# A minibinder against an archaeal reverse transcriptase-like protein

The starting design is an 82-residue minibinder that lays its third helix across a reverse transcriptase-like protein from Archaea.

Target sequence: MEENHEVYFHGALLYPGGQMVIGAVLVKHNEIVDRLGGQVPYSGSGSRAQWEALIQGMELAARNGVRRLIMKGDSRSVINHMNGQPPERDFDAMDYMMKARKVQLKFDQCFFQWVPPERNSIAISMTVPEPEDVPEEQLHTG

Starting binder sequence: RRTAGEIYDEYGPRARRKLRRLFRDGRVDVSDDELDDLFLDTFVELLRELEDSGAEADSYAVYFAFMNVAVRVILRVRRARR

In silico complex, binder last:
Amino acid sequence: MEENHEVYFHGALLYPGGQMVIGAVLVKHNEIVDRLGGQVPYSGSGSRAQWEALIQGMELAARNGVRRLIMKGDSRSVINHMNGQPPERDFDAMDYMMKARKVQLKFDQCFFQWVPPERNSIAISMTVPEPEDVPEEQLHTG
Amino acid sequence: RRTAGEIYDEYGPRARRKLRRLFRDGRVDVSDDELDDLFLDTFVELLRELEDSGAEADSYAVYFAFMNVAVRVILRVRRARR
């Protein structure tokens, strides 16, 4: 009776040099069950934001009682690390991966799948800042 | 260049302690005897993962592969006990 859920996740910087923001959408049968989004209290990088989105997306699924999960994201680096194919030595990524592995134990099954950004639009849209969150000089036309 | 015995001698005791902690995190009770058997299974799978990747068996590669393998083993054991 257990069925797969999917989480689409994305992490980014609010603006170049800014704080991290994440989005994650829990989906079953192409319908949104739950979501999360917002600024992460850490300064970081786009890469770290993607890792935070993965971990918080997995925790979102766990809070919803999900047992069988497919994590879908547009970061090849994050997905490759979780699938055992790290492109380069990166101790920062390994620390995040180890945290994600502990969350993975909450599920009976969890797969990690890359999706192109155009198929991740909802999660990406949740990382778009409001104008008041961005310093005036960072706002651009264009 | 690194043999299975050298990897076992360098990482074995620490990896065994880590594996017990991970079993606890996965809410799977294991006895010392069960842990020994499961650790050997985990270690064999670790060696296979390292061989398949073609990576040097340094500390980074071993810890990376260990986490992937350990979670896989724990989830397999938990599923079998349902």
């Amino acid at each position: 009776m257990e069925e797969n859920h999917e989480v689409y996740f994305h992490g980014a910087l609010l603006y170049p040099g800014g704080q991290m923001v994440i989005g994650a959408v829990l989906v079953k049968h192409n319908e949104i069950v739950d979501r999360l989004g917002g600024q992460v209290p850490y300064s970081g990088s786009g890469s770290r934001a993607q890792w935070e989105a993965l971990i918080q997306g997995m925790e979102l699924a766990a809070r919803n009682g999900v047992r069988r999960l497919i994590m879908k994201g547009d970061s090849r680096s994050v997905i490759n690390h979780m699938n055992g194919q790290p492109p380069e030595r990166d101790f920062d990524a390994m620390d995040y991966m180890m945290k994600a592995r502990k969350v993975q134990l909450k599920f009976d099954q969890c797969f990690f799948q890359w999706v192109p950004p155009e198929r991740n639009s909802i999660a990406i849209s949740m990382t778009v800042p409001e104008p008041e969150d961005v310093p005036e000089e960072q706002l651009h036309t264009g | 260049r690194r043999t299975a015995g050298e990897i076992y001698d360098e990482y074995g005791p620490r990896a065994r302690r880590k594996l017990r902690r991970l079993f606890r995190d996965g809410r799977v009770d294991v006895s010392d005897d069960e842990l020994d058997d499961l650790f050997l299974d985990t270690f064999v799978e670790l060696l296979r993962e390292l061989e398949d990747s073609g990576a040097e068996a340094d500390s980074y590669a071993v810890y990376f592969a260990f986490m992937n393998v350990a979670v896989r083993v724990i989830l397999r054991v938990r599923r079998a006990r349902r």

Near the beginning of that helix, the binder's D58 and Y60 meet the target's loop around R89. In the middle, binder residues F64, M67, N68 and V71 face a largely helical surface that includes the target's M97, M98 and R101. Toward the end, the binder's I74 and L75 rest on target L105, and a run of arginines lies near target D108.

All structures and binding changes here are computed predictions, not laboratory observations. Each mutant is built on and compared with the template, meaning the best design so far. Replacements are always in the binder.

1. What does R to K at position 78, late in the third helix, do to binding? The mutant is predicted to bind more tightly and becomes the template. Lysine keeps arginine's hydrogen bonds to the backbone of target L105 and F107 but gives up the salt bridge to D108. Elsewhere, binder residues Y63, F64 and R79 gain packing against target M98, M94 and D108, respectively. The slimmer side chain may let the helix settle more closely, and the salt bridge appears dispensable.

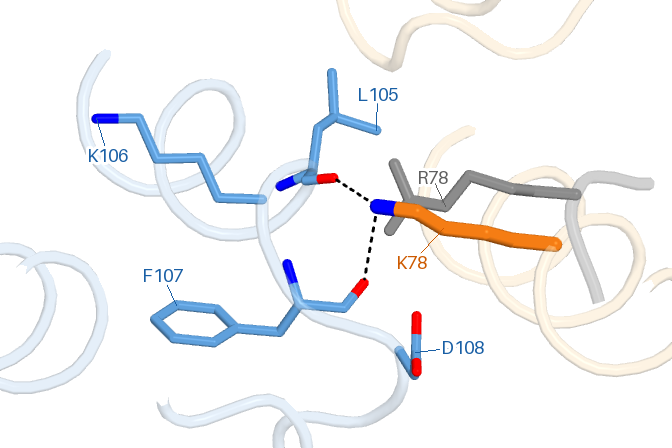
R to K at position 78 beside target L105, K106, F107 and D108, with the old side chain gray, the new one orange and target residues blue. These views use one predicted model apiece and draw its polar contacts as dashes; the description keeps to bonds found in a majority of the models.

2. How does M to S at position 67, midway along the third helix, fare? Predicted binding is greatly reduced. Methionine spans the target's M97, M98 and R101, whereas serine reaches only M98. The binder's Y63 and R79 also lose packing, and K78 loses its bond to the target's F107 backbone. A small polar residue probably leaves this greasy patch unfilled and loosens the helix along its length.

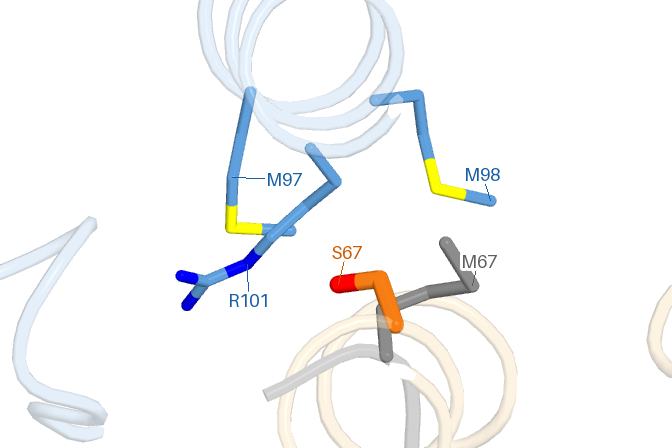
M to S at position 67, with target M97, M98 and R101.

3. What follows from F to L at position 64, a turn earlier in that helix? This mutant is predicted to bind much more weakly. Leucine still touches target P87, M94 and M97 and adds M98, but it loses the ring's contacts with H81 and G84. The binder's Y60 shifts from target R89 and D90 toward D95 and M98, and binder D58 loses its salt bridge to R89. Hydrophobicity alone seems insufficient: the flat ring may hold this end of the helix in position.

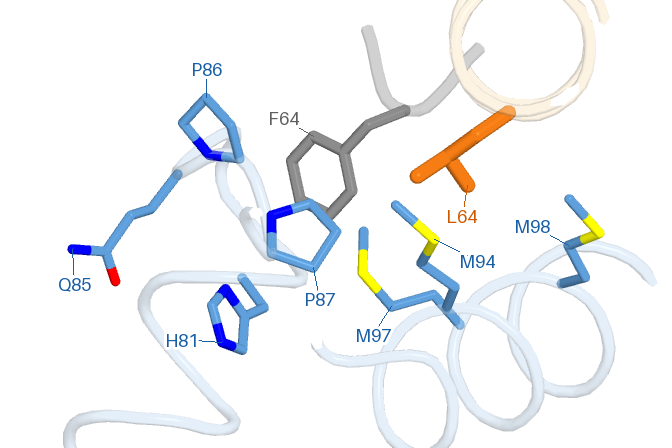
F to L at position 64, among target H81, P87, M94, M97 and M98.

4. What is the effect of D to Q at position 58, in the loop before the third helix? There is a large drop in predicted binding. Aspartate forms a salt bridge with target R89, while neutral glutamine finds no lasting partner. The binder's Y60 also loses its hydrogen bond to the target's D90 backbone, suggesting that the charge pair steadies the neighboring tyrosine.

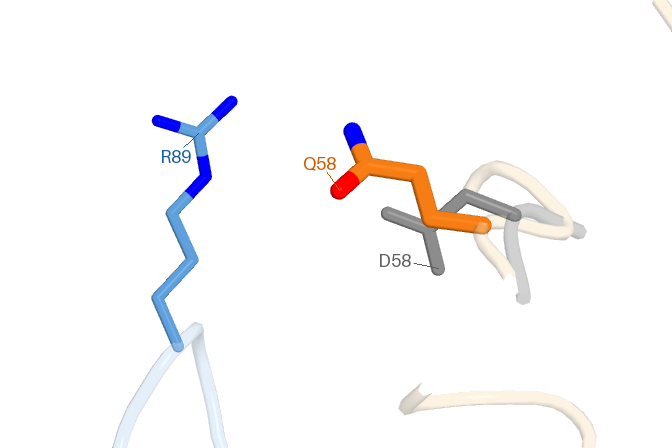
D to Q at position 58, with target R89.

5. How does F to W at position 64 compare with the template? Predicted binding is reduced. Tryptophan retains contact with target H81, P87, M94 and M97 but loses G84, and a new salt bridge from binder K78 to target D108 does not make up the difference. The loss is milder than with leucine, so the site probably prefers an aromatic ring, with phenylalanine the better size.

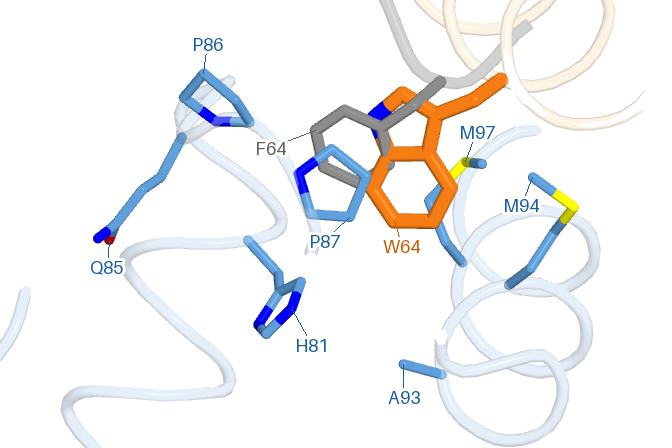
F to W at position 64, among target H81, P87, M94 and M97.

6. What happens with Y to K at position 60, at the start of the third helix? The model predicts much weaker binding. Tyrosine lies against target R89, D90, F91 and M94 and hydrogen-bonds to the D90 backbone. Lysine keeps only F91, and the salt bridge between binder D58 and target R89 disappears. A flexible chain likely cannot supply the ring's broad surface, and its positive charge may sit poorly near R89.

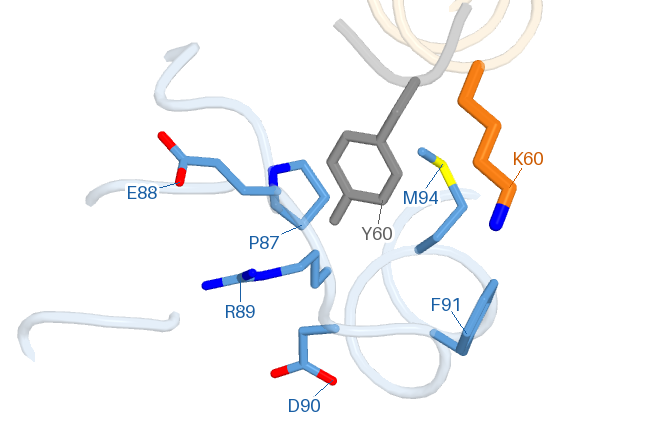
Y to K at position 60, with target R89, D90, F91 and M94.

7. Does Y to M at position 63, also in the third helix, alter binding? Predicted binding is about the same, so the template stays. Both side chains lie against the target's M94 and M98. This position seems to need only a sizable nonpolar surface, which methionine provides without a ring or hydroxyl.

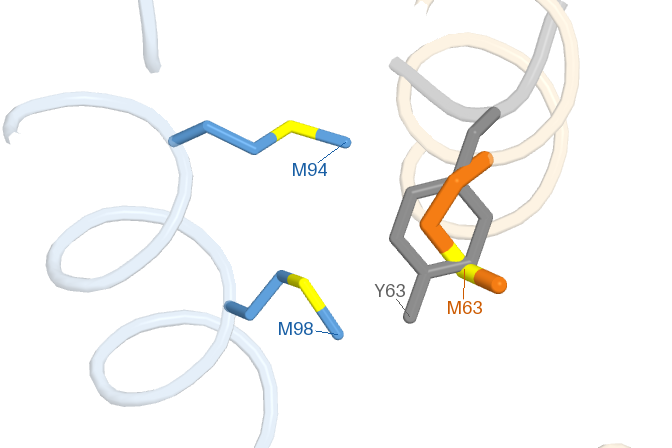
Y to M at position 63, with target M94 and M98.

8. What comes of R to N at position 82, the binder's last residue? The mutant is predicted to bind about as tightly as the template and is not kept. Arginine's packing and salt bridge with target D108 give way to a hydrogen bond from asparagine, and binder K78 picks up contact with D108. At this probably mobile chain end, a neutral polar partner appears to serve as well as a charged one.

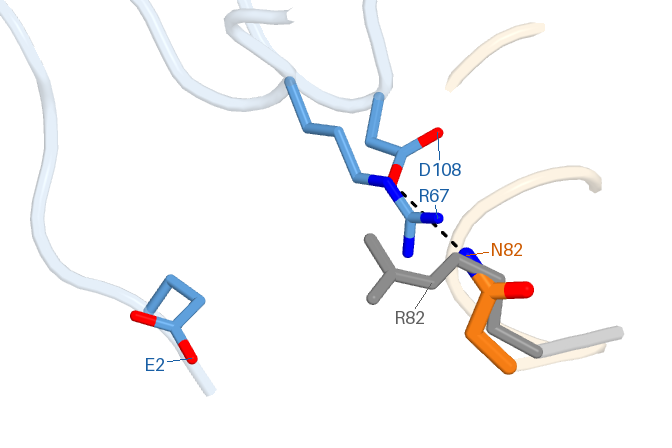
R to N at position 82, with target E2, R67 and D108.

9. What is the combined effect of S to V at position 53, in the second helix, and V to A at position 71 and L to V at position 75, in the third? Predicted binding is greatly reduced, and the model cannot place the mutant with confidence. In the template, binder S53 grazes target P86, V71 rests on R101, Q104 and L105, and L75 also meets L105. Shrinking the latter pair plausibly removes hydrophobic packing, but no single replacement can be blamed.

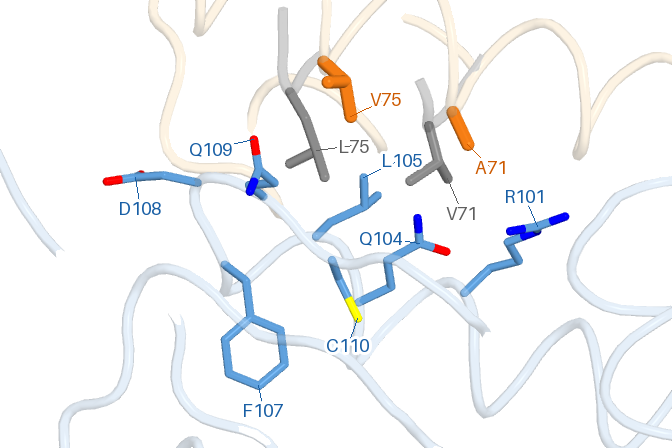
V to A at position 71 and L to V at position 75, with target R101, Q104 and L105.

10. What does E to P at position 49, within the second helix, do? It is predicted to make binding much weaker. Neither residue holds a steady contact with the target, so the contacts do not explain the loss. Proline lacks the backbone NH that a helix uses for hydrogen bonding, and it may distort the fold that supports the binding face.

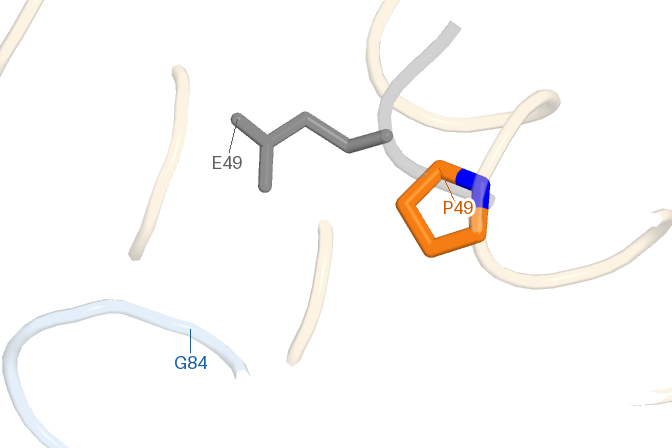
E to P at position 49, with target G84.

11. How does the design respond to N to Q at position 68, in the middle of the third helix? Predicted binding is essentially unchanged, and the template keeps asparagine. The longer glutamine still lies against target R101 but moves its hydrogen bond from R101 to the backbone of N83. One polar contact apparently substitutes for the other.

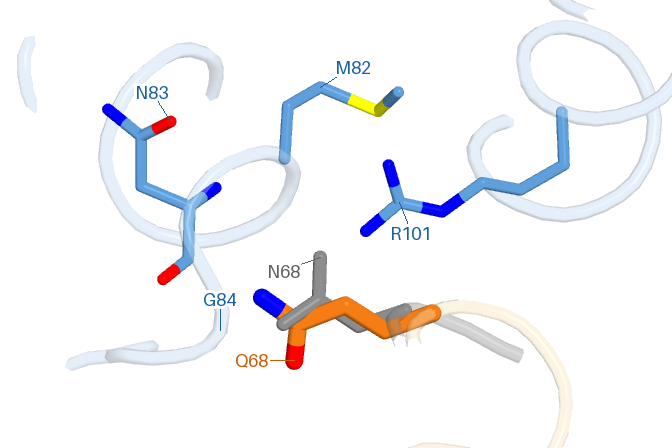
N to Q at position 68, with target N83 and R101.

12. What results from Y to F at position 60? The mutant is predicted to bind more weakly. Phenylalanine keeps the packing on target R89, F91 and M94 and adds P87, but it loses contact with D90, including the backbone hydrogen bond. Since only the hydroxyl is removed, that bond probably contributes, while the retained ring may explain why the loss is smaller than with lysine.

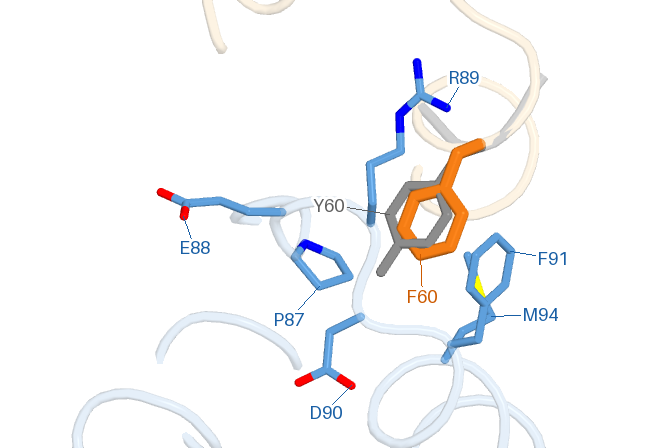
Y to F at position 60, with target P87, R89, D90, F91 and M94.

13. And Y to V at position 60? Predicted binding falls sharply. Valine touches only target M94, leaving R89, D90 and F91 behind, and a salt bridge gained between binder K78 and target D108 does not compensate. A short, branched side chain seems unable to reach the loop, however hydrophobic it is.

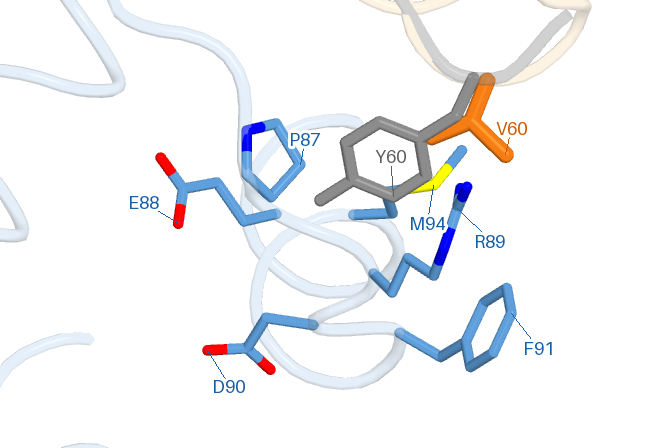
Y to V at position 60, with target R89, D90, F91 and M94.

14. What changes with L to Y at position 75, toward the end of the third helix? Predicted binding is improved, and this mutant becomes the template. Leucine touches only target L105. Tyrosine lies against Q104, L105 and D108 and hydrogen-bonds to the backbone of Q104 and F107. Its ring and hydroxyl likely suit this spot, where the target's helix ends and exposes backbone groups. The gain comes despite some lost packing by binder Y63, F64 and V71, and despite binder R82 approaching the like-charged target R68.

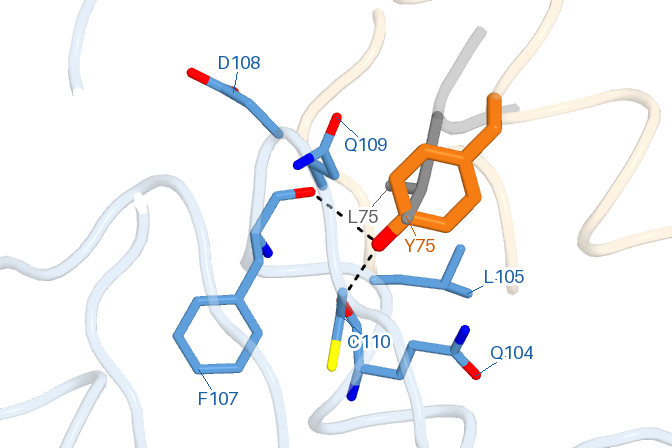
L to Y at position 75, with target Q104, L105, F107 and D108.

15. How do G to D at position 26, E to Q at position 56 and N to R at position 68 fare together? The mutant is predicted to bind far more weakly, and its placement is uncertain. In the template, binder G26 in the first helix brushes target L105, E56 in a loop brushes R89, and N68 hydrogen-bonds to R101. The replacements could put a charge beside a leucine, remove an attraction to R89 and set arginine against arginine. Any of these might contribute, and this mutant cannot separate them.

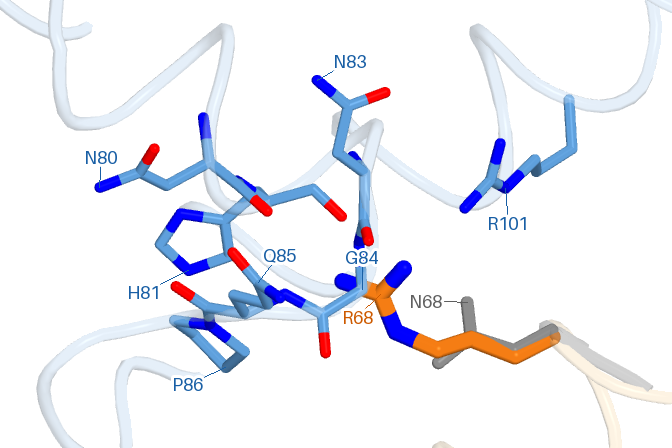
N to R at position 68, with the mutant laid onto the template's pose near target N83, G84 and R101.

16. What is the outcome of I to M at position 74, in the third helix? The predicted result is much weaker binding. Both residues touch target L105, but with methionine present, binder K78 loses its hydrogen bonds to the backbone of L105 and F107. Isoleucine's compact, branched shape may set the spacing those bonds need, so a replacement can keep its own contact and still cost a neighbor's.

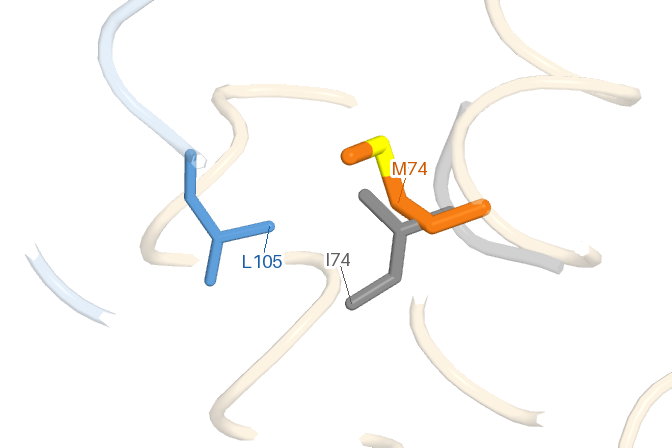
I to M at position 74, with target L105.

17. Does K to E at position 18, in the first helix, affect binding? The prediction shows no real change, and the replacement is not carried forward. Lysine only skims target M98, whereas glutamate forms a salt bridge with K102. An exposed charge pair may gain little over the interactions that both side chains already have with water.

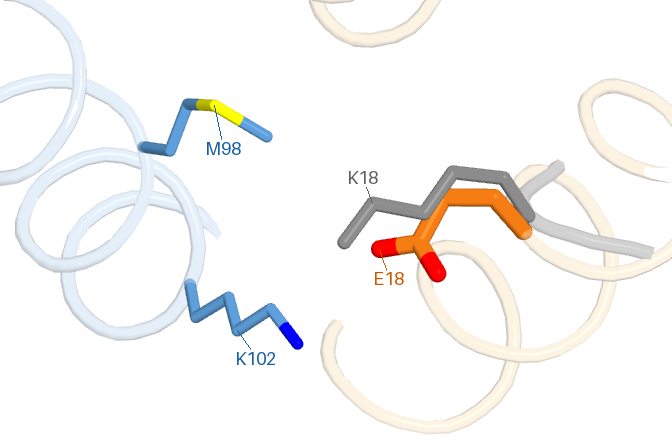
K to E at position 18, with target M98 and K102.

18. What happens with R to E at position 21 and L to M at position 22, in the first helix, plus A to W at position 65, in the third? The mutant is predicted to bind more tightly, and all three replacements enter the template. Binder position 21 has no steady target contact before or after, M22 rests on target L105 as leucine does, and W65 just reaches target G84, which alanine does not. Binder D25 also gains a salt bridge with target K102. A more negative first helix may suit that lysine, but the gain cannot be assigned to any one replacement.

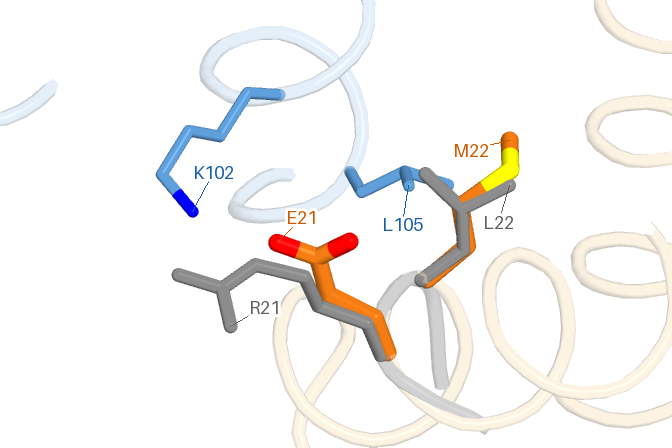
L to M at position 22 and R to E at position 21, with target K102 and L105.

19. What is the joint effect of K to V at position 18, G to A at position 26 and Y to Q at position 60? Predicted binding is greatly reduced. Binder V18 loses lysine's faint contact with target M98, while A26, along with V71, gains packing on target L105. Q60 touches target P87 and M94 but abandons R89, D90 and F91. The salt bridge from binder D58 to target R89 goes too, as does packing by binder D25 and M67. The other mutants at position 60 make the missing tyrosine a likely cause, though it is not isolated here.

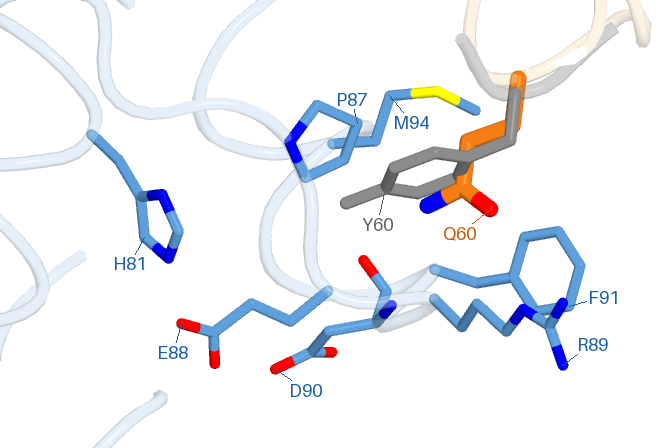
Y to Q at position 60, with target P87, R89, D90, F91 and M94.

The best design overall is mutant 18, which has a confidently modelled interface and is predicted to bind much more tightly than the start. It carries R to E at position 21, L to M at 22, A to W at 65, L to Y at 75 and R to K at 78.

Final binder sequence: RRTAGEIYDEYGPRARRKLREMFRDGRVDVSDDELDDLFLDTFVELLRELEDSGAEADSYAVYFWFMNVAVRVIYRVKRARR

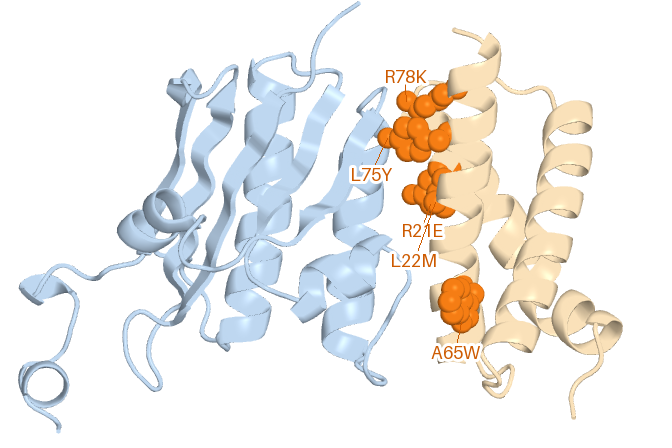
The whole final complex, with the target pale blue, the binder pale orange and side chains that differ from the start as orange spheres.

For this target, the predictions favor a helix that is anchored at both ends and hydrophobic between them. At the target's R89 and D90, they favor aspartate at binder position 58 and tyrosine, with both ring and hydroxyl, at 60. Over the target's M94, M97 and M98, they favor phenylalanine at binder position 64 and a long nonpolar side chain such as methionine at 67. Around the target's L105 and F107, they favor isoleucine at binder position 74, with tyrosine at 75 and lysine at 78 to hydrogen-bond to the exposed backbone.

There is more freedom at binder position 63 (tyrosine or methionine), 68 (asparagine or glutamine), 18 (lysine or glutamate) and 82 (arginine or asparagine). The predictions argue against shrinking the central hydrophobic residues, enlarging the ring at 64, neutralizing 58 or putting proline in the second helix. They also give little reason to chase salt bridges to the target's K102 or D108 for their own sake, least of all at the expense of close packing or backbone hydrogen bonds.